# Antibody substitutions at a loop of a B3 domain

A phenylalanine, set just after two glutamates and a proline, marked the loop at the centre of this site. The target was a B3 domain-containing protein from Forsythieae, possibly a single domain of it, and the binder was an antibody Fv. All structures and outcomes here were computed rather than measured, and real binding may differ.

Target sequence: MDTDQGKNIVLLGDKPLAAEFHRQSFFKVLLCDANFEQVRIPSGFLLHAQVTEEPFGVRTLTGPSGHKWKVKLSIEGKNIYIKDGWQRFYRENSLKDYDFLVFRQCGNFNFDVQIFDKRGVEKTNR

Starting antibody: VH: QVQLVESGGGLVKPGGSLRLSCAASGFTFSDSVMSWVRQAPGKGLEWVGRIWPKDEGGTTDYAAPVKGRFTFSRDDSKNTLYLQMSSLKTEDTALYYCTTKLRDPSSGGRRPEYWGQGTLVTVSS VL: DIQMTQSPSSLSASVGDRVTITCRASQSIYRFLNWYQQKPGKAPKFLIYAANNLAGGVPSRFRGSGSGTDFTLTISSLQPEDFATYYCQQAFYETWTFGQGTKVEIK

Folding the sequences together gives this model.
């Protein structure tokens, strides 16, 4: 196993300990006014992302049930947004104000999304 | 094995037209983002543009010097990328490479980048 | 438009030397910078992606570093097969740009 391919877990500096690959993550606490139409990818994530693809174009969000949604990343100035297709993800996962989302990198700018409600309880569609 | 083979280069007069082809094999062409990159003799690399998979909109992006004069298309049934050039200028003289990035939309993020060997276009009166 | 400036434009070095090439972007591209190696008469070879990741089959003597606007390619001990032209390329914006190249020549 190449150390650059996925040795890192949260516990060791910039490299994970036991996972067979590294998964960068970010979170969002949803407010409809700010997040219904789009989600900005944090600049801190972009500074440390381990990706082989450019940060624009069509990508996949995988929800808690394993269902996949196509979204489009858009660049506006220095910022990258998840935009086209995001509203569908929002509605179909019944997202609400104060839901807490964890976006886990699943190769490049594809993400597995965990969803927690405002009580801190994970929402699973199974 | 991934292969990209360009063809269609040749000598053409300013104002003329030429169509380049890039035959691809060894990967799922219909899922790939394809690009053209050119290199004038003795000069550096210059990106020409890209074409997206049809199921992602099939759109094209072009570099400013070629916008309006060059058109990309793809034929997924023949695993072939095309570059239609028109209104050619002497500054379009270059070795034209096609390139691809393999795409895995489901997981694991690795993307080897492959290049063809190029086809030479000479625009000269 | 984003400009990519490489330094130096050329250099002469001996086998075994440490070689450093820099690339500066006119504005932040985070870590979305690729490096390519091109030998005369050959297609470019993908060398490093996302600033510091080696492409498959690239020897460990190559190392990339940097983020934001300033990036470096280092060859820790130059080998005969490393005499080539090296290009940086920003892959953040949709209109990709290459640096002008750095030619590494035998001394």
């Amino acid at each position: 196993m190449d150390t650059d391919q996925g040795k890192n877990i949260v516990l060791l500096g910039d490299k994970p300990l036991a996972a067979e690959f590294h998964r960068q993550s970010f979170f969002k606490v949803l407010l409809c006014d700010a997040n219904f139409e789009q989600v900005r990818i944090p600049s801190g994530f972009l500074l440390h992302a381990q990706v082989t693809e450019e940060p624009f174009g069509v990508r996949t969000l995988t929800g808690p049930s394993g269902h996949k949604w196509k979204v489009k990343l858009s660049i506006e100035g220095k910022n990258i947004y998840i935009k086209d297709g995001w509203q569908r993800f929002y509605r179909e996962n019944s997202l609400k104000d104060y839901d807490f989302l964890v976006f886990r990198q699943c190769g490049n700018f594809n993400f597995d999304v965990q969803i927690f409600d405002k009580r801190g309880v994970e929402k699973t569609n199974r | 094995q991934v292969q990209l083979v360009e063809s269609g280069g040749g000598l053409v007069k300013p104002g003329g037209s030429l169509r380049l082809s890039c035959a691809a094999s060894g990967f799922t062409f219909s899922d790939s983002v394809m690009s053209w990159v050119r290199q004038a003799p003795g000069k550096g690399l210059e990106w020409v543009g890209r074409i997206w998979p049809k199921d992602e909109g099939g759109t094209t992006d072009y570099a400013a010097p070629v916008k309006g004069r060059f058109t990309f298309s793809r034929d997924d049934s023949k695993n072939t990328l095309y570059l239609q050039m028109s209104s050619l200028k002497t500054e379009d003289t270059a070795l034209y490479y096609c390139t691809t990035k393999l795409r895995d939309p489901s997981s694991g993020g690795r993307r080897p980048e492959y290049w063809g060997q190029g086809t030479l276009v000479t625009v000269s009166s | 438009d984003i400009q990519m400036t490489q330094s130096p434009s050329s250099l002469s070095a001996s086998v075994g030397d440490r070689v450093t090439i820099t690339c500066r972007a006119s504005q932040s591209i985070y870590r979305f910078l690729n490096w390519y190696q091109q030998k005369p008469g050959k297609a470019p070879k993908f060398l490093i992606y996302a600033a510091n990741n080696l492409a498959g089959g690239v020897p460990s003597r190559f190392r990339g570093s940097g983020s934001g606007t300033d990036f470096t390619l280092t060859i820790s001990s130059l080998q005969p097969e490393d005499f080539a032209t090296y290009y940086c390329q920003q892959a953040f914006y949709e209109t990709w740009t290459f640096g002008q190249g750095t030619k590494v020549e035998i001394k």

Antibody residues carry H: for the heavy chain or L: for the light, and target residues have no prefix. Numbering runs sequentially along each chain.

Initially, CDR-H2 lay against F56, G57 and V58, while CDR-H3 reached T52, E53 and E54. The light chain covered P55, the region from S43 to V51, and I75, K78 and I80. Each mutant was built on and compared with the baseline, the best design up to then.

## 1. L:A91->F

This CDR-L3 substitution was predicted to improve binding and became the baseline. Alanine had only grazed E54, P55 and F56, whereas the ring rested against E53 and E54, probably filling spare room beside the loop. The pose shifted, and the gain came despite losing the H:R111 salt bridge to E54 and the packing of L:R31 against H48.

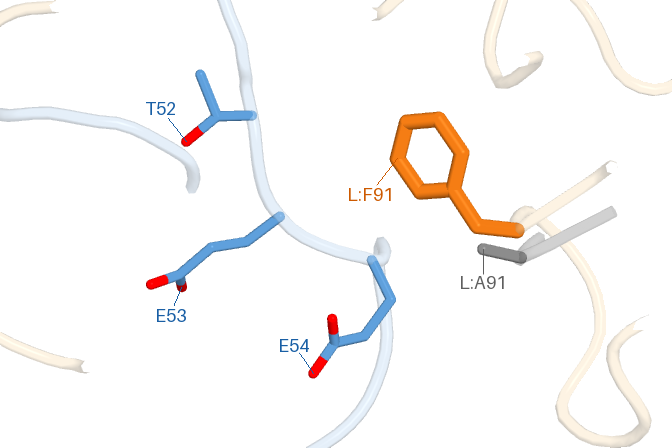
L:A91->F near target T52, E53 and E54, with the old side chain gray, the new one orange and target residues blue. The close-ups each come from a single predicted structure, whose polar contacts are dashed; the discussion ignores those that don't recur across predictions.

## 2. L:L54->P

Predicted binding was essentially unchanged, so the baseline stayed. Neither leucine nor proline at this CDR-L2 position made steady contact with the target. The pose moved and L:W96 left F56, at no evident cost.

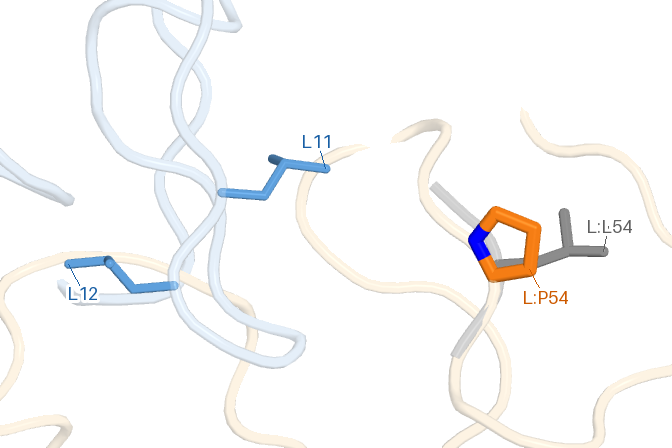
L:L54->P, shown with target L11 and L12.

## 3. L:F32->K

Lysine at this CDR-L1 position was expected to reduce affinity sharply and was not kept. The phenylalanine had nestled among V51, P55 and F109. Lysine still touched P55 and F109 and hydrogen-bonded to the V51 backbone, and the shifted pose added an H:R110 backbone hydrogen bond to E53 and an L:A50 contact with T52. These additions apparently could not make up for putting a flexible, charged chain where a ring had covered a hydrophobic patch.

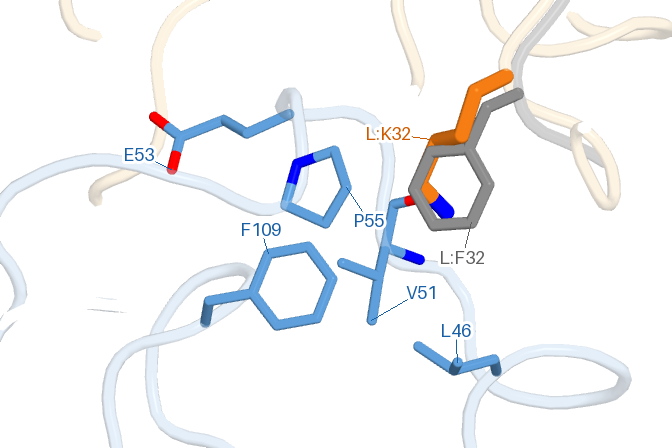
L:F32->K among target L46, V51, E53, P55 and F109.

## 4. L:F92->I

The modelled interaction got weaker with isoleucine here in CDR-L3, and phenylalanine was retained. The ring had spanned P55, I75, K78 and I80, but isoleucine reached only P55, suggesting that hydrophobicity without reach was not enough.

In the altered pose, L:F32 picked up I80, L:R31 regained H48 and L:Y93 hydrogen-bonded to the G77 backbone. However, H:W52 lost G57, H:E56 lost V58 and L:W96 lost F56.

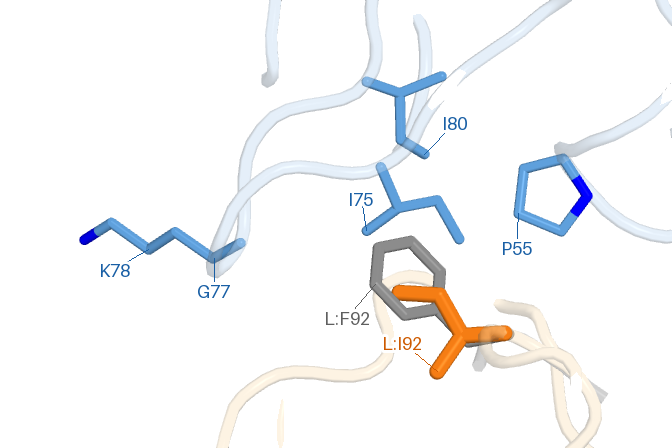
L:F92->I with target P55, I75, G77, K78 and I80.

## 5. L:L54->R

Arginine left the expected affinity about where it was, and the baseline stood. Although the pose shifted, the long, positive side chain found no lasting partner on the target, just as leucine had found none.

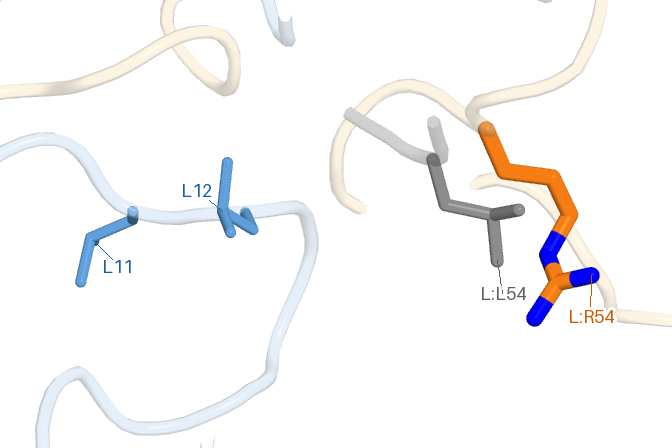
L:L54->R, shown with target L11 and L12.

## 6. L:L54->I

This conservative substitution made no clear difference to predicted binding and was set aside. Isoleucine, like leucine, had no stable hold on the target. As with proline, the pose changed and L:W96 came away from F56.

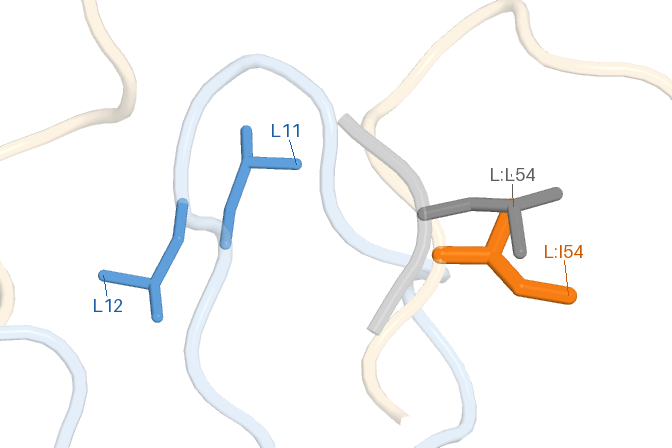
L:L54->I, shown with target L11 and L12.

## 7. H:R50->W

Tryptophan at this CDR-H2 position was predicted to impair binding, so arginine stayed. Arginine had lain against F56, and tryptophan touched both F56 and E54. As the pose moved, L:W96 gained a hydrogen bond to E54, and L:R31 met H48 but lost its bond to the A49 backbone. H:W52 also lost G57 and H:E56 lost V58, so the bulky ring may have gained local contact at its neighbours' expense.

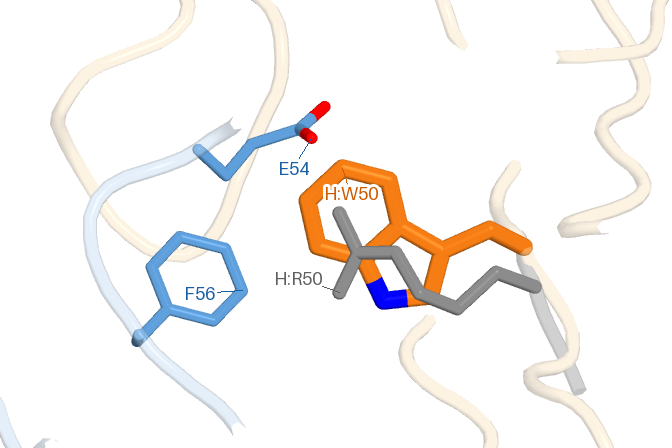
H:R50->W beside target E54 and F56.

## 8. L:L54->Y

The modelled interaction was about as strong with tyrosine, and the baseline was kept. The ring made no steady target contact, though the shifted pose let the H:R110 backbone hydrogen-bond to E53. Cyclic, charged, branched and aromatic replacements had all behaved alike, consistent with a position outside the interface.

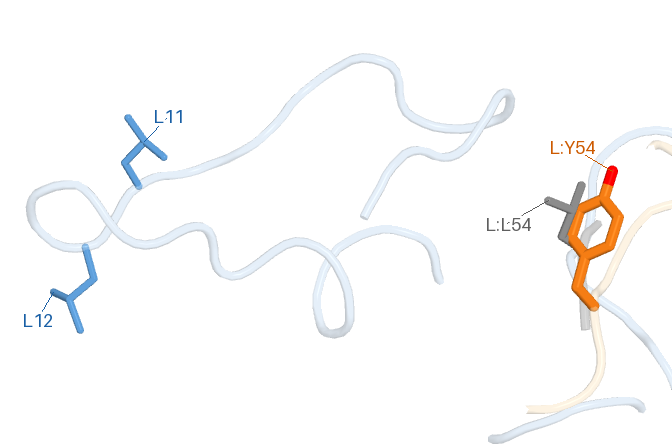
L:L54->Y, shown with target L11 and L12.

## 9. H:R111->Y

Expected affinity fell with this CDR-H3 substitution, which was not carried forward. In the baseline, arginine formed a salt bridge with E53, whereas tyrosine merely brushed T52 and E53. Losing the charge pair beside an acidic loop was the likely cause. L:W96 also left F56, but that had happened without penalty in other mutants.

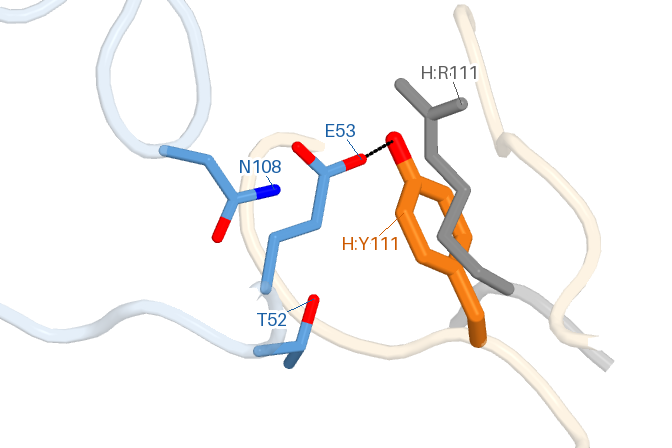
H:R111->Y near target T52, E53 and N108.

## 10. H:R103->N

Asparagine here in CDR-H3 was predicted to leave binding much the same and was not adopted. Arginine had sat near the like charge of R59, while asparagine had no steady contact. In the new pose, L:R31 touched H48 and L:F32 touched L46, but the L:R31 bond to A49 and the L:W96 contact with F56 disappeared. Any repulsion relieved was perhaps small, or offset by the rearrangement.

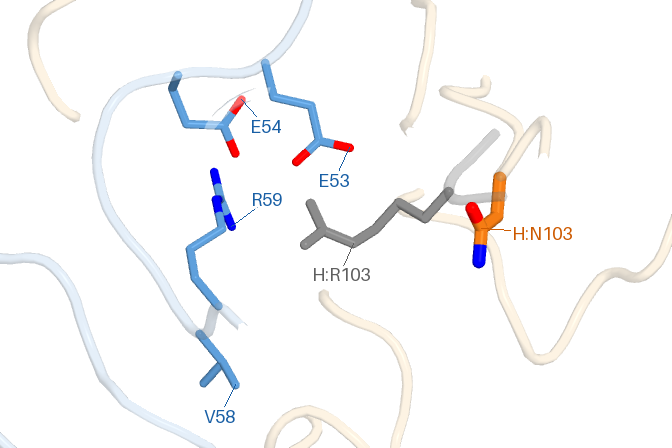
H:R103->N with target E53, E54, V58 and R59.

## 11. H:R50->K

With lysine, the modelled interaction became far weaker, and the baseline remained. Arginine had rested on F56, but the mutant could not be placed reliably on the target, leaving no new contacts to interpret. Since both lysine and tryptophan fell short, neither positive charge nor a flat surface seemed sufficient alone. Arginine's guanidinium group offers both, which may suit an aromatic partner next to acidic residues.

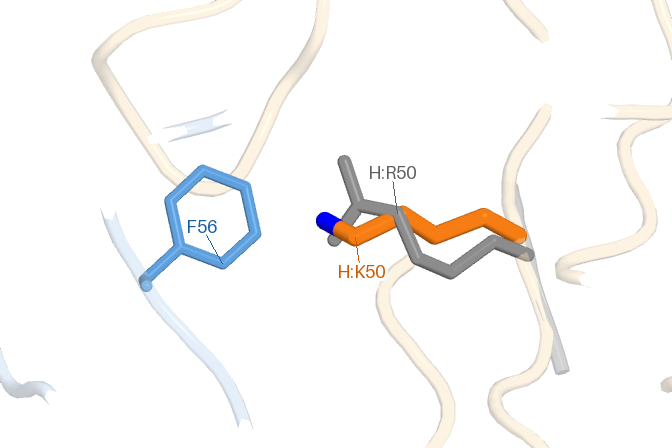
H:R50->K laid onto the baseline's pose, with target F56.

## 12. L:W96->Y

This CDR-L3 substitution was expected to enhance affinity and joined L:F91 in the baseline. Tyrosine preserved the tryptophan's packing against E54 and F56 and added a hydrogen bond to E54. A smaller ring bearing a hydroxyl plausibly suited this mixed acidic and aromatic surface. Elsewhere, L:R31 gained H48 and L:F32 gained L46, while L:F92 lost I75.

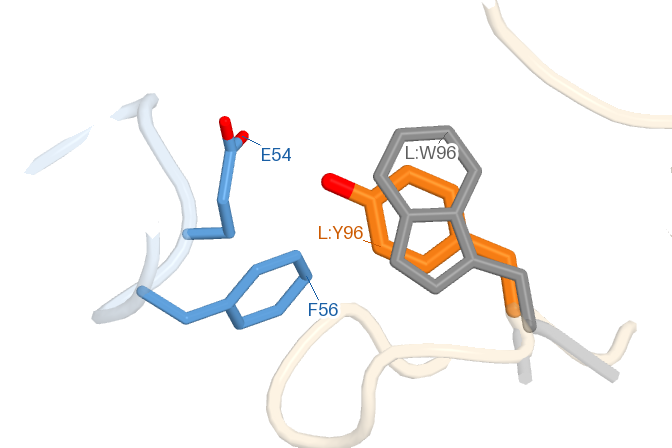
L:W96->Y beside target E54 and F56.

## 13. L:R31->M

Methionine at this CDR-L1 position was predicted to improve binding further and was carried forward. Arginine had run along L47, H48 and A49, hydrogen-bonding to the A49 backbone. Methionine instead settled against L46 and V51, where its flexible, nonpolar chain probably extended the hydrophobic cluster around L:F32.

The pose shifted too. The H:G109 backbone bonded to T52, L:A50 touched T52 and L:F92 recovered I75. In exchange, L:Y30 left L47, and hydrogen bonds from H:K101 to the T52 backbone and from L:N53 to Q50 were lost.

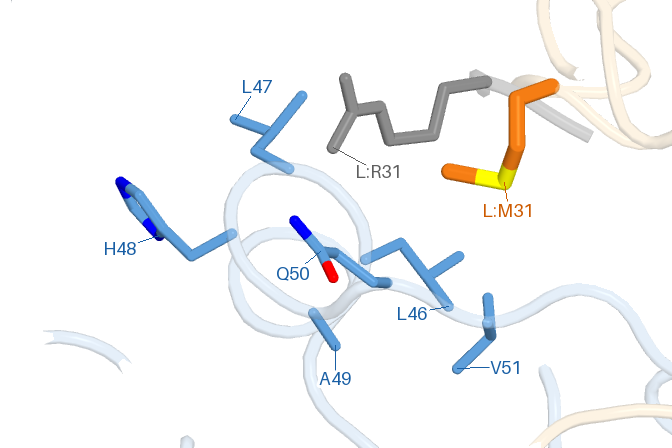
L:R31->M with target L46, L47, H48, A49, Q50 and V51.

## 14. H:G109->N

Expected affinity hardly moved with asparagine at this CDR-H3 position, so glycine stayed. Its backbone hydrogen bond to T52 gave way to a bond between asparagine and N108, apparently an even trade.

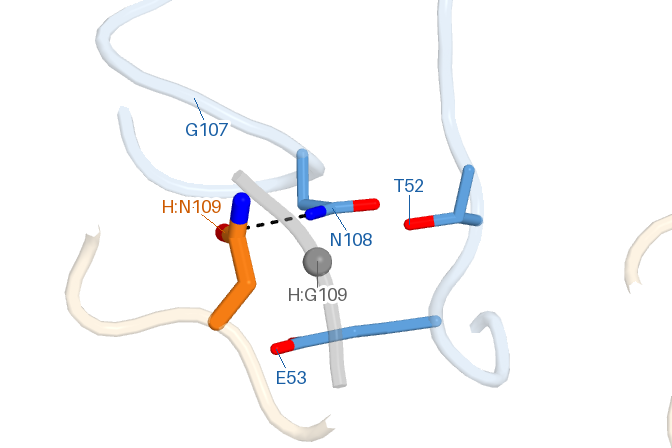
H:G109->N near target T52, E53, G107 and N108.

## What the predictions favored at this site

The best design combined L:A91->F, L:W96->Y and L:R31->M. It had a confidently modelled interface and was predicted to bind far better than the starting antibody.

Final antibody: VH: QVQLVESGGGLVKPGGSLRLSCAASGFTFSDSVMSWVRQAPGKGLEWVGRIWPKDEGGTTDYAAPVKGRFTFSRDDSKNTLYLQMSSLKTEDTALYYCTTKLRDPSSGGRRPEYWGQGTLVTVSS VL: DIQMTQSPSSLSASVGDRVTITCRASQSIYMFLNWYQQKPGKAPKFLIYAANNLAGGVPSRFRGSGSGTDFTLTISSLQPEDFATYYCQQFFYETYTFGQGTKVEIK

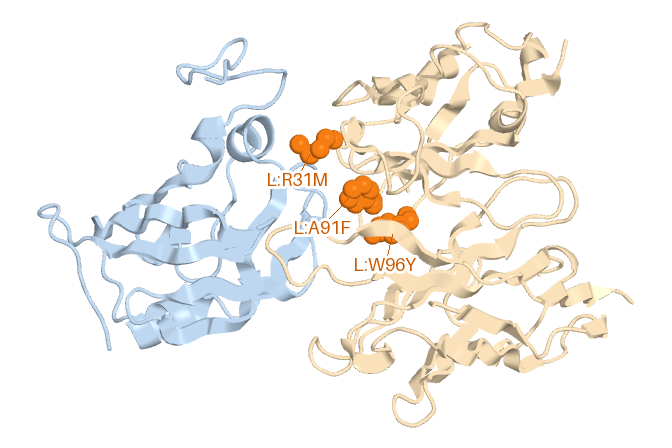
The final complex, with the target pale blue, the antibody pale orange and side chains that differ from the start as orange spheres.

On the hydrophobic patch of L46, V51, P55 and F109, the predictions favored nonpolar side chains: L:M31 at the edge and the L:F32 ring across it, with L:Y30 alongside at S43 and L46. The neighbouring surface of P55, I75, K78 and I80 suited the reach of L:F92.

Along the central loop, they favored aromatic bulk at L:F91, against T52 to E54, and L:Y96 with H:R50 and H:W52 around F56. H:R111 was preferred to tyrosine, although neither its salt bridge nor the L:Y96 hydrogen bond to E54 appeared among the final contacts. The substitutions tried at L:L54, H:R103 and H:G109 mattered little.

The changes to avoid, on these predictions, were putting lysine into the hydrophobic patch, shortening L:F92, removing the charge of H:R111, and replacing H:R50 with tryptophan or even the similarly charged lysine.